# Side-chain replacements in a minibinder against DNA ligase-1

This site on a Paenibacillaceae DNA ligase-1 combines an exposed strand, nonpolar patches and several positively charged arginines. A binder has to satisfy backbone hydrogen-bonding groups and cover hydrophobic surface while accommodating those charges. All structures and binding effects described here are computed rather than measured, and they may be mistaken.

Target sequence: MFELCRQQGLEGIVIKRRNSKYHVGKRPENVWERVVVYQREDCYVTGYSKKEVSWALGVMRDGKMIPVGMLKYGLTDPVRIKAFPILLKTGIRETKSFVNVEPTIQIQVRFRHWTDEGKLRLPVFEAFNNI

Starting minibinder, 85 residues: SMEELMRRIEEALEEVYEFMEEHEIDEVEAMPVGGEIIVFVEKDGRLVGVKPYKVEAEGGELIVELLNNALEAMKEVVEEERRRQ

Structure prediction before any mutation:
Amino acid sequence: MFELCRQQGLEGIVIKRRNSKYHVGKRPENVWERVVVYQREDCYVTGYSKKEVSWALGVMRDGKMIPVGMLKYGLTDPVRIKAFPILLKTGIRETKSFVNVEPTIQIQVRFRHWTDEGKLRLPVFEAFNNI
Amino acid sequence: SMEELMRRIEEALEEVYEFMEEHEIDEVEAMPVGGEIIVFVEKDGRLVGVKPYKVEAEGGELIVELLNNALEAMKEVVEEERRRQ
Repeated sequence: MFELCRQQGLEGIVIKRRNSKYHVGKRPENVWERVVVYQREDCYVTGYSKKEVSWALGVMRDGKMIPVGMLKYGLTDPVRIKAFPILLKTGIRETKSFVNVEPTIQIQVRFRHWTDEGKLRLPVFEAFNNI
Repeated sequence: SMEELMRRIEEALEEVYEFMEEHEIDEVEAMPVGGEIIVFVEKDGRLVGVKPYKVEAEGGELIVELLNNALEAMKEVVEEERRRQ
């Protein structure tokens, strides 16, 4: 585990509260058991919010664009600046709070797991694939 | 040395656990992405804070940094809650 983390880079850790009802002498788990290997998904940007910094994401399955949730984290200034010209000129439908766009931007996001509703849980922007 | 690094990791992890128990924080997650460490803090079944930090360490030292940032983020969330009351 440690050598693999060095070779690929440490991806993250998740620490859950210990049950306070357990006996004091119980040893905590090894820190390596807290290391998370995140999943990645390639997604198209299908729209953006006009009220906050967030992008709607979809994945192409069997010729259909399936919505997989909203991306809110990792959308730094450089990321938004790079995407903005394309997002502005590819709008296809607009409401008061949201713009749907032609899905031309593909990105990779990092996340822990899919929800039972088929959405990404707390996805974080990692990279543009095609721009 | 590796022994010293592991001791620092264990100490940092215990501090995280102790703070979580004291302030009833359910989960903390620290993720290095794009030159930042993003920390998610969960309490009472809700996401109560998301705090970014600049990545400054590499290799084994990054583990210590993740733990320290997790602790820092939890302290910031608790302080923010205190000020709202």

The binder's first strand pairs with the target's backbone at Ile13, Ile15 and Arg17, with two helices and the remaining strands meeting the surface around it. Each step modifies the incumbent, the best design so far, and is judged against it.

## 1. Glu24 to Arg

Replacing the binder's loop residue Glu24 with Arg leaves predicted binding about the same, and the incumbent stays. Glu24 only grazes the target's Arg17. The new side chain puts a like charge nearby, while the binder's Ile25 gains a backbone hydrogen bond to Arg17. A flexible loop position may tolerate the repulsion.

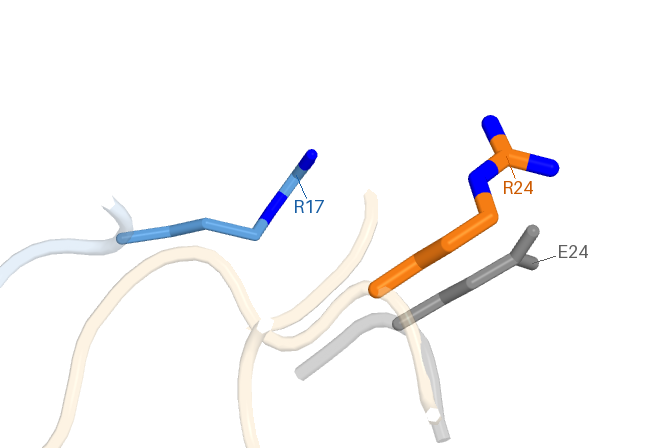
Glu24 to Arg near the target's Arg17, with the old side chain gray, the new one orange and target residues blue. In every panel, a dashed line is a polar contact in that particular model; some don't hold up in repeat predictions, and the text doesn't count them.

## 2. Asp26 to Asn

Asp26 to Asn, in the binder's first strand, makes no appreciable difference in the calculation and is not kept. The neutral amide preserves backbone pairing with the target's Arg17 but gives up the salt bridge, and the binder's Glu21 loses its contacts with target Arg17 and Arg18. This salt bridge appears dispensable, perhaps because water competes for it.

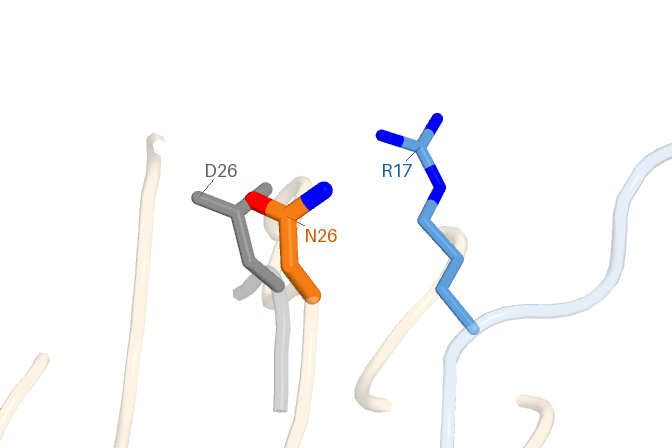
Asp26 to Asn beside the target's Arg17.

## 3. Tyr17 to Val and Glu21 to Asp

Two replacements in the binder's first helix, Tyr17 to Val and Glu21 to Asp, are predicted to impair binding severely. In the incumbent, Tyr17 lies against the target's Ile15, Arg18 and Pro28 and hydrogen-bonds to Arg34. Glu21 rests on target Arg17 and bonds to the Arg18 backbone. The variant cannot be placed reliably. Both new side chains are shorter and less suited to a helix, so either could contribute.

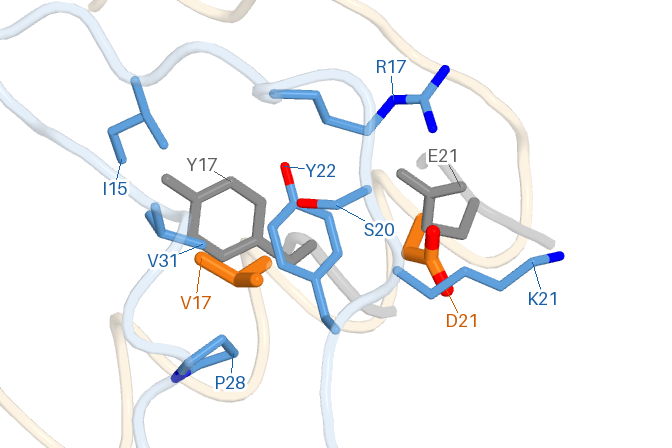
Tyr17 to Val and Glu21 to Asp, with target residues including Ile15, Arg17 and Pro28.

## 4. Tyr17 to Ala and Glu24 to Ser

The calculation disfavors Tyr17 to Ala in the first helix combined with Glu24 to Ser in the following loop. Ala17 touches only the target's Val31, giving up the tyrosine's contacts, while position 24 gains a backbone hydrogen bond to target Arg17. The helix contacts also shift: the binder's Ile9 and Leu13 leave target Val31, and its Glu14 loses a salt bridge to target Arg18. Removing the ring is a plausible cause, though the pair is not separated.

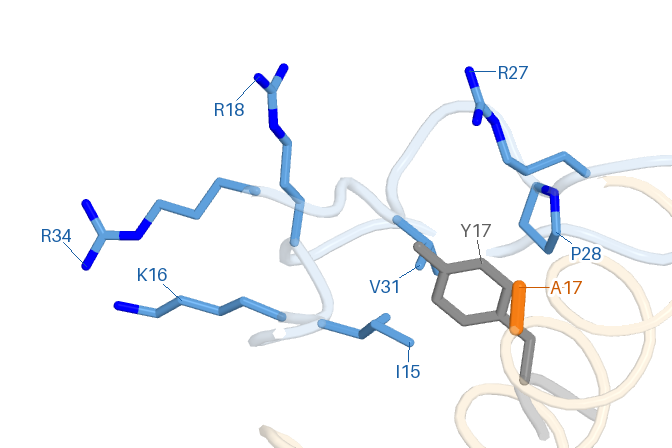
Tyr17 to Ala, with target residues including Ile15, Arg18, Pro28, Val31 and Arg34.

## 5. Tyr17 to Leu, Glu21 to Asp and Met31 to Phe

Tyr17 to Leu and Glu21 to Asp in the first helix, with Met31 to Phe in the first strand, give a predicted loss. Leu17 still covers the target's Ile15 and Arg18 but misses Pro28 and Arg34, and Asp21 trades the glutamate's contacts for a salt bridge to target Arg18. Phe31 meets target Tyr38, Arg110 and Val124, as methionine does. However, the adjacent binder Pro32 loses its hold on target Glu11 and Arg110, suggesting that the rigid ring may displace the strand. The starting design remains the incumbent.

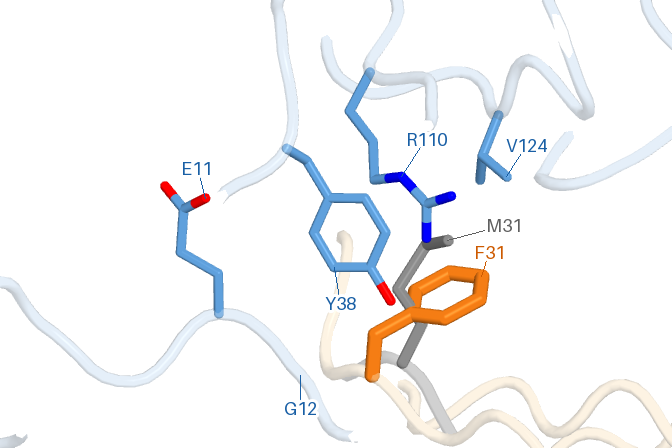
Met31 to Phe, with target residues including Tyr38, Arg110 and Val124.

## 6. Leu67 to Met

Leu67 to Met, in the binder's second helix, is expected neither to help nor to hurt, and is set aside. Both side chains pack against the target's Ile13, which seems to accept either hydrophobic shape. Elsewhere, binder Leu66 gains contact with target Gly12, while binder Leu13 and Glu21 lose some contacts.

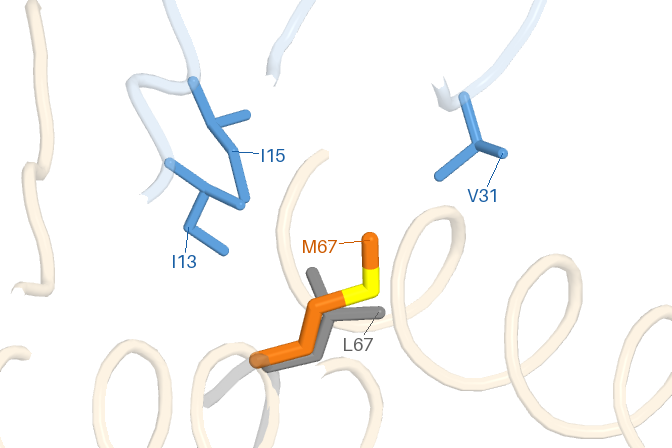
Leu67 to Met near the target's Ile13, Ile15 and Val31.

## 7. Glu29 to Tyr and Glu42 to Trp

A large predicted loss follows Glu29 to Tyr in the first strand and Glu42 to Trp in the second. In the incumbent, Glu29 lies against the target's Val14, hydrogen-bonds to Tyr38 and forms a salt bridge with Arg112, while Glu42 pairs with target Arg121. No dependable binding geometry emerges for the variant. Neutral, bulky rings probably suit this basic patch poorly, although their separate effects are unknown.

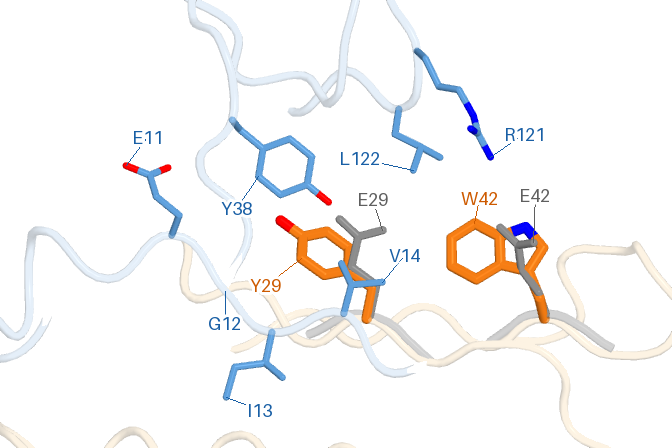
Glu29 to Tyr and Glu42 to Trp, with target residues including Val14, Tyr38 and Arg121.

## 8. Met20 to Leu, Ile37 to Val and Ile38 to Asn

Met20 to Leu in the first helix, with Ile37 to Val and Ile38 to Asn in the second strand, is predicted to improve binding, and all three enter the incumbent. Leu20 keeps the methionine's packing on the target's Ile15 and Lys16 but not Arg17. Position 37 has no persistent target contact, and position 38 only brushes the surface before and after. Binder Val33 gains contact with target Glu126. The less flexible leucine may cost less to order on binding, but no single replacement can be credited.

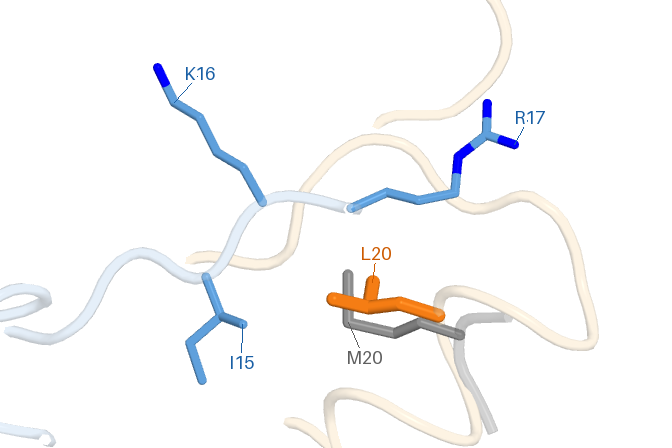
Met20 to Leu beside the target's Ile15, Lys16 and Arg17.

## 9. Gly34 to Asn and Val55 to Gln

The calculation favors two loop replacements, Gly34 to Asn and Val55 to Gln, and both are carried forward. Gly34 has no lasting contact, whereas Asn34 hydrogen-bonds to the backbone of the target's Glu126. Position 55 stays clear of the target in both designs. An amide is a natural partner for exposed backbone and may explain the gain, though an indirect effect of Gln55 cannot be excluded.

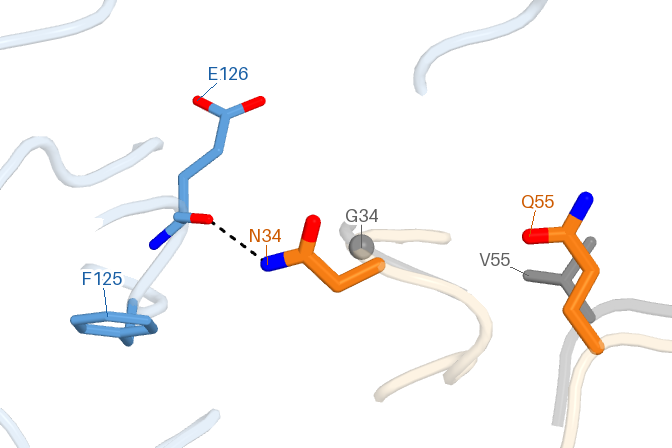
Gly34 to Asn and Val55 to Gln, with the target's Phe125 and Glu126.

## 10. Leu20 to Phe

Leu20 to Phe, in the first helix, is expected to hurt binding greatly. The ring adds the target's Arg17 and Val31 to the leucine's contacts with Ile15 and Lys16. Further along the helix, binder Met2, Ile9 and Leu13 lose their packing on target Phe2, Val31 and Ile15, respectively. A space that accepts methionine or leucine apparently takes a ring only by shifting the helix.

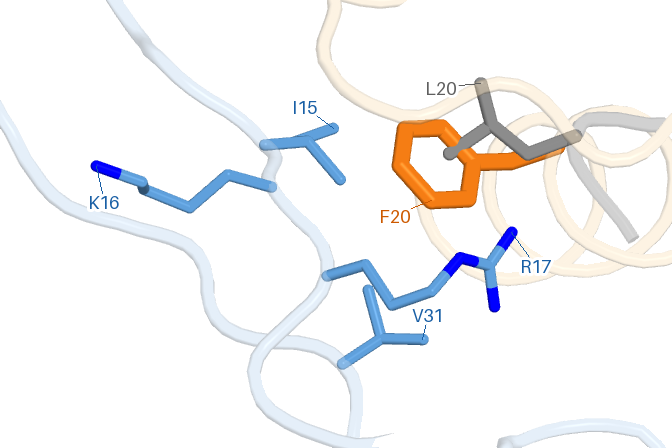
Leu20 to Phe among the target's Ile15, Lys16, Arg17 and Val31.

## 11. Glu27 to Asn and Asn34 to Leu

Glu27 to Asn in the first strand and Asn34 to Leu in the next loop are strongly disfavored by the calculation. The incumbent's Glu27 lies along the target's Val14 and Lys16 and pairs with Arg112, while Asn34 bonds to the backbone of target Glu126. The variant's placement is uncertain. Asn27 lacks the charge and Leu34 the hydrogen-bonding side chain, so both ends of the strand may lose support.

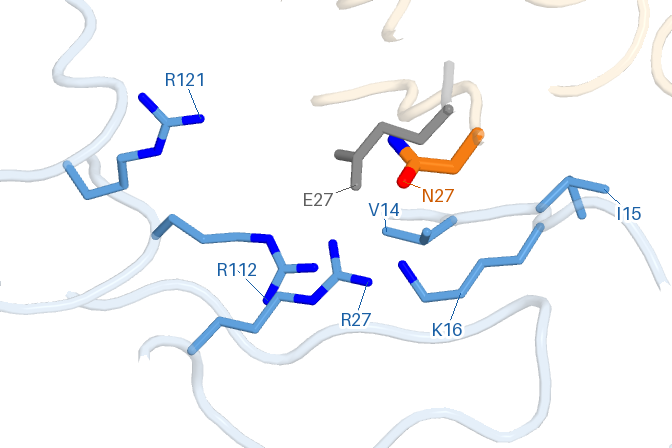
Glu27 to Asn, with target residues including Val14, Lys16 and Arg112.

## 12. Glu29 to Lys

On its own, Glu29 to Lys in the first strand is predicted to impair binding sharply. The glutamate's partners include the target's Tyr38 and Arg112, and with lysine no reliable complex is obtained. Charge reversal would turn the salt bridge into a repulsion. Together with step 7, this suggests that the site needs a carboxylate here.

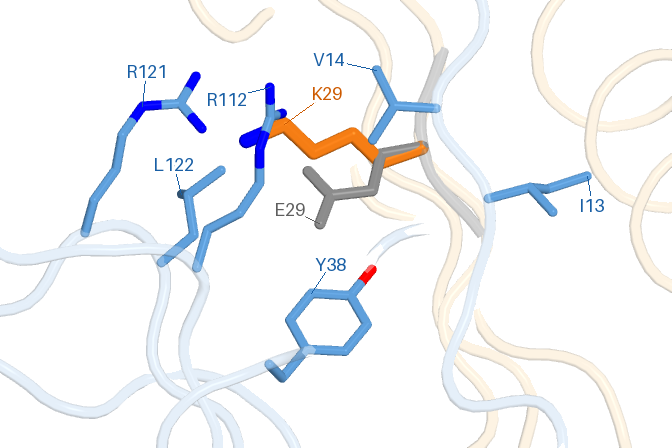
Glu29 to Lys, with the variant laid onto the earlier design's pose near the target's Val14, Tyr38 and Arg112.

## 13. Val33 to Met

Val33 to Met, in the first strand, produces a large predicted loss. Both residues contact the target's Arg110, Val124 and Glu126. Binder Leu47 gains target Leu122, but binder Ile9 and Ile63 lose target Val31 and Trp32. The longer side chain may tilt the binder, although the contacts do not readily explain so large an effect.

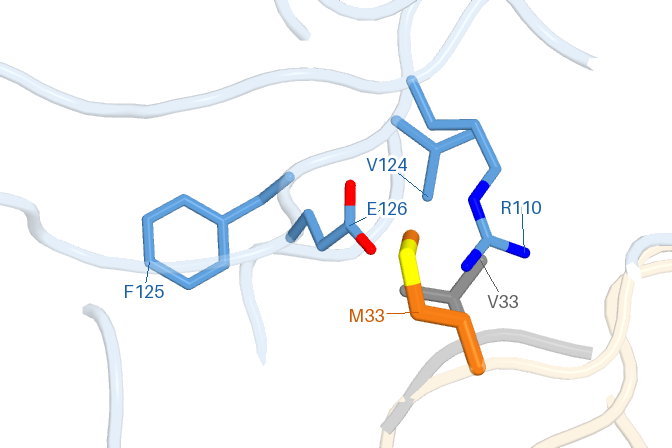
Val33 to Met against the target's Arg110, Val124, Phe125 and Glu126.

## 14. Met31 to Phe, Val33 to Glu and Val50 to Glu

Met31 to Phe and Val33 to Glu in the first strand, with Val50 to Glu in the third, are expected to hurt badly. In the incumbent, Met31 and Val33 cover the target's Arg110 and Val124, and Val50 rests on target Tyr73. The variant has no trustworthy modelled position. Burying carboxylates against nonpolar surface is probably costly, and Glu33 could also repel target Glu126.

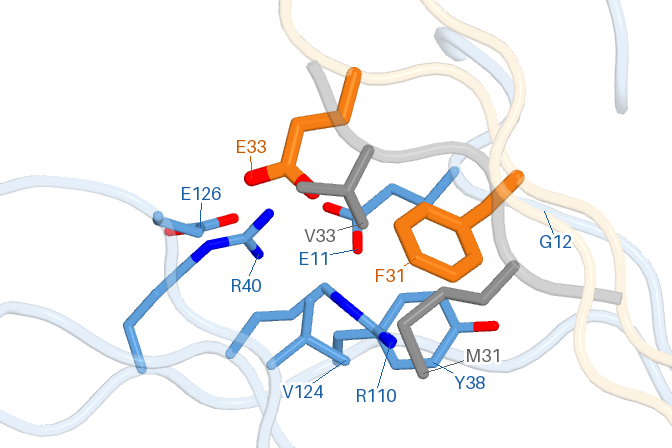
Met31 to Phe and Val33 to Glu, with target residues including Tyr38, Arg110, Val124 and Glu126.

## 15. Glu24 to Arg, Val33 to Ile and Asn34 to Gly

The calculation heavily disfavors Glu24 to Arg, Val33 to Ile and Asn34 to Gly, in the first strand and its flanking loops. Arg24 replaces packing on the target's Arg17 with a nearby like charge. Ile33 keeps the valine's partners, Gly34 forfeits the hydrogen bond to target Glu126, and binder Leu67 leaves target Ile13. Since Arg24 alone is neutral in step 1, the other replacements are likelier causes, though the incumbent has changed since then.

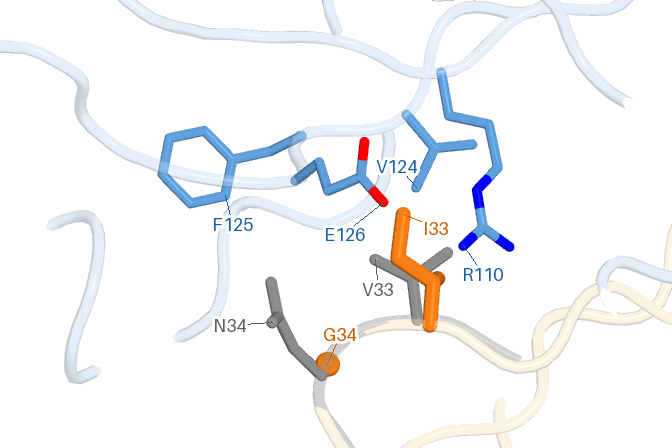
Val33 to Ile and Asn34 to Gly near the target's Arg110, Val124, Phe125 and Glu126.

## 16. Pro52 to Thr

Pro52 to Thr, in the third strand, yields a predicted gain and joins the incumbent. Neither residue makes sustained contact with the target. Elsewhere, binder Val28 and Leu67 pick up packing on target Ile15, and binder Leu47 on target Leu122. Threonine suits a strand and supplies the backbone NH that proline lacks, so the benefit may come from a better-formed sheet.

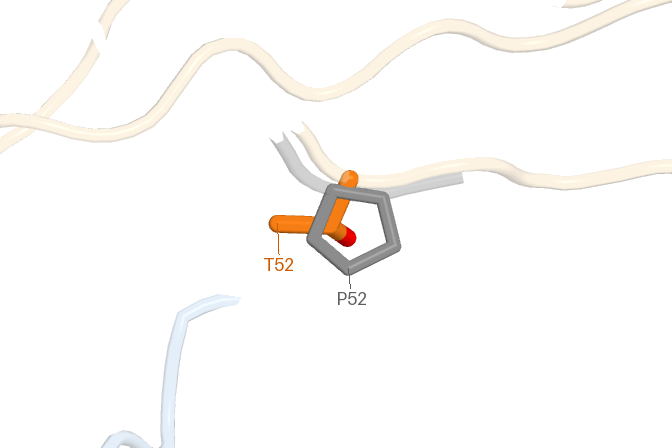
Pro52 to Thr, with no target residue close enough to be drawn.

## 17. Val28 to Phe and Gly60 to Met

Val28 to Phe in the first strand and Gly60 to Met in the second helix are predicted to impair binding greatly. Phe28 retains the valine's backbone pairing and packing with the target's Ile15. Met60 reaches target Phe2, Cys5 and Arg6, where glycine only skims Phe2. However, binder Leu13 and Val16 lose target Ile15, and binder Ile9 loses target Val31. As in step 10, added bulk seems to push the first helix aside.

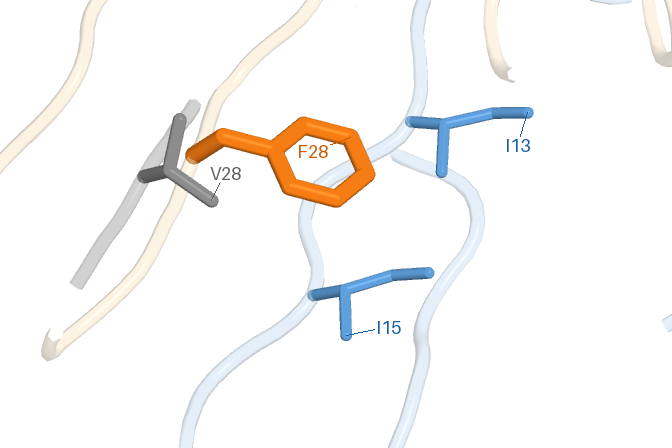
Val28 to Phe beside the target's Ile13 and Ile15.

## The resulting design

The best design comes from step 16 and carries Leu20, Asn34, Val37, Asn38, Thr52 and Gln55. It is predicted to bind far better than the starting design, with a confidently modelled interface.

Final sequence: SMEELMRRIEEALEEVYEFLEEHEIDEVEAMPVNGEVNVFVEKDGRLVGVKTYKQEAEGGELIVELLNNALEAMKEVVEEERRRQ

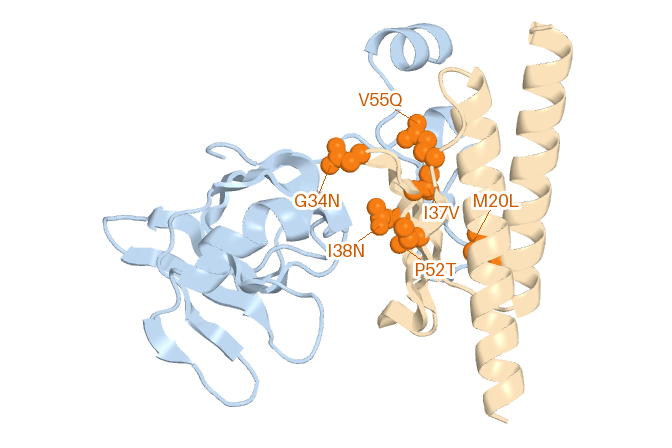
The whole final complex, with the target pale blue, the binder pale orange and side chains that differ from the start as orange spheres.

## What the target wants from a binder

The predictions favor a binder strand, at positions 26 to 30, paired with the target's Ile13 to Arg17 segment. Binder Glu29 is the clearest charge requirement, facing target Tyr38 and Arg112. Glu27 and Glu42 also meet target arginines but are changed only in combinations, while the charges at binder positions 24 and 26 appear optional.

The target's Ile15 is covered by the binder's Leu13, Val16, Tyr17, Leu20, Val28 and Leu67. The calculations prefer a large ring at position 17, judging from combined replacements, and an aliphatic side chain at 20. Near target Arg110 and Val124, they favor Met31 and a compact Val33, followed by a hydrogen-bonding Asn34, though only the valine is tested alone. Away from the interface, threonine is preferred to proline at 52.

The predictions argue against a positive charge at binder position 29, carboxylates on the nonpolar patches, and extra bulk at 20, 33 or possibly 28, since a new local contact can come at the expense of packing along the helices.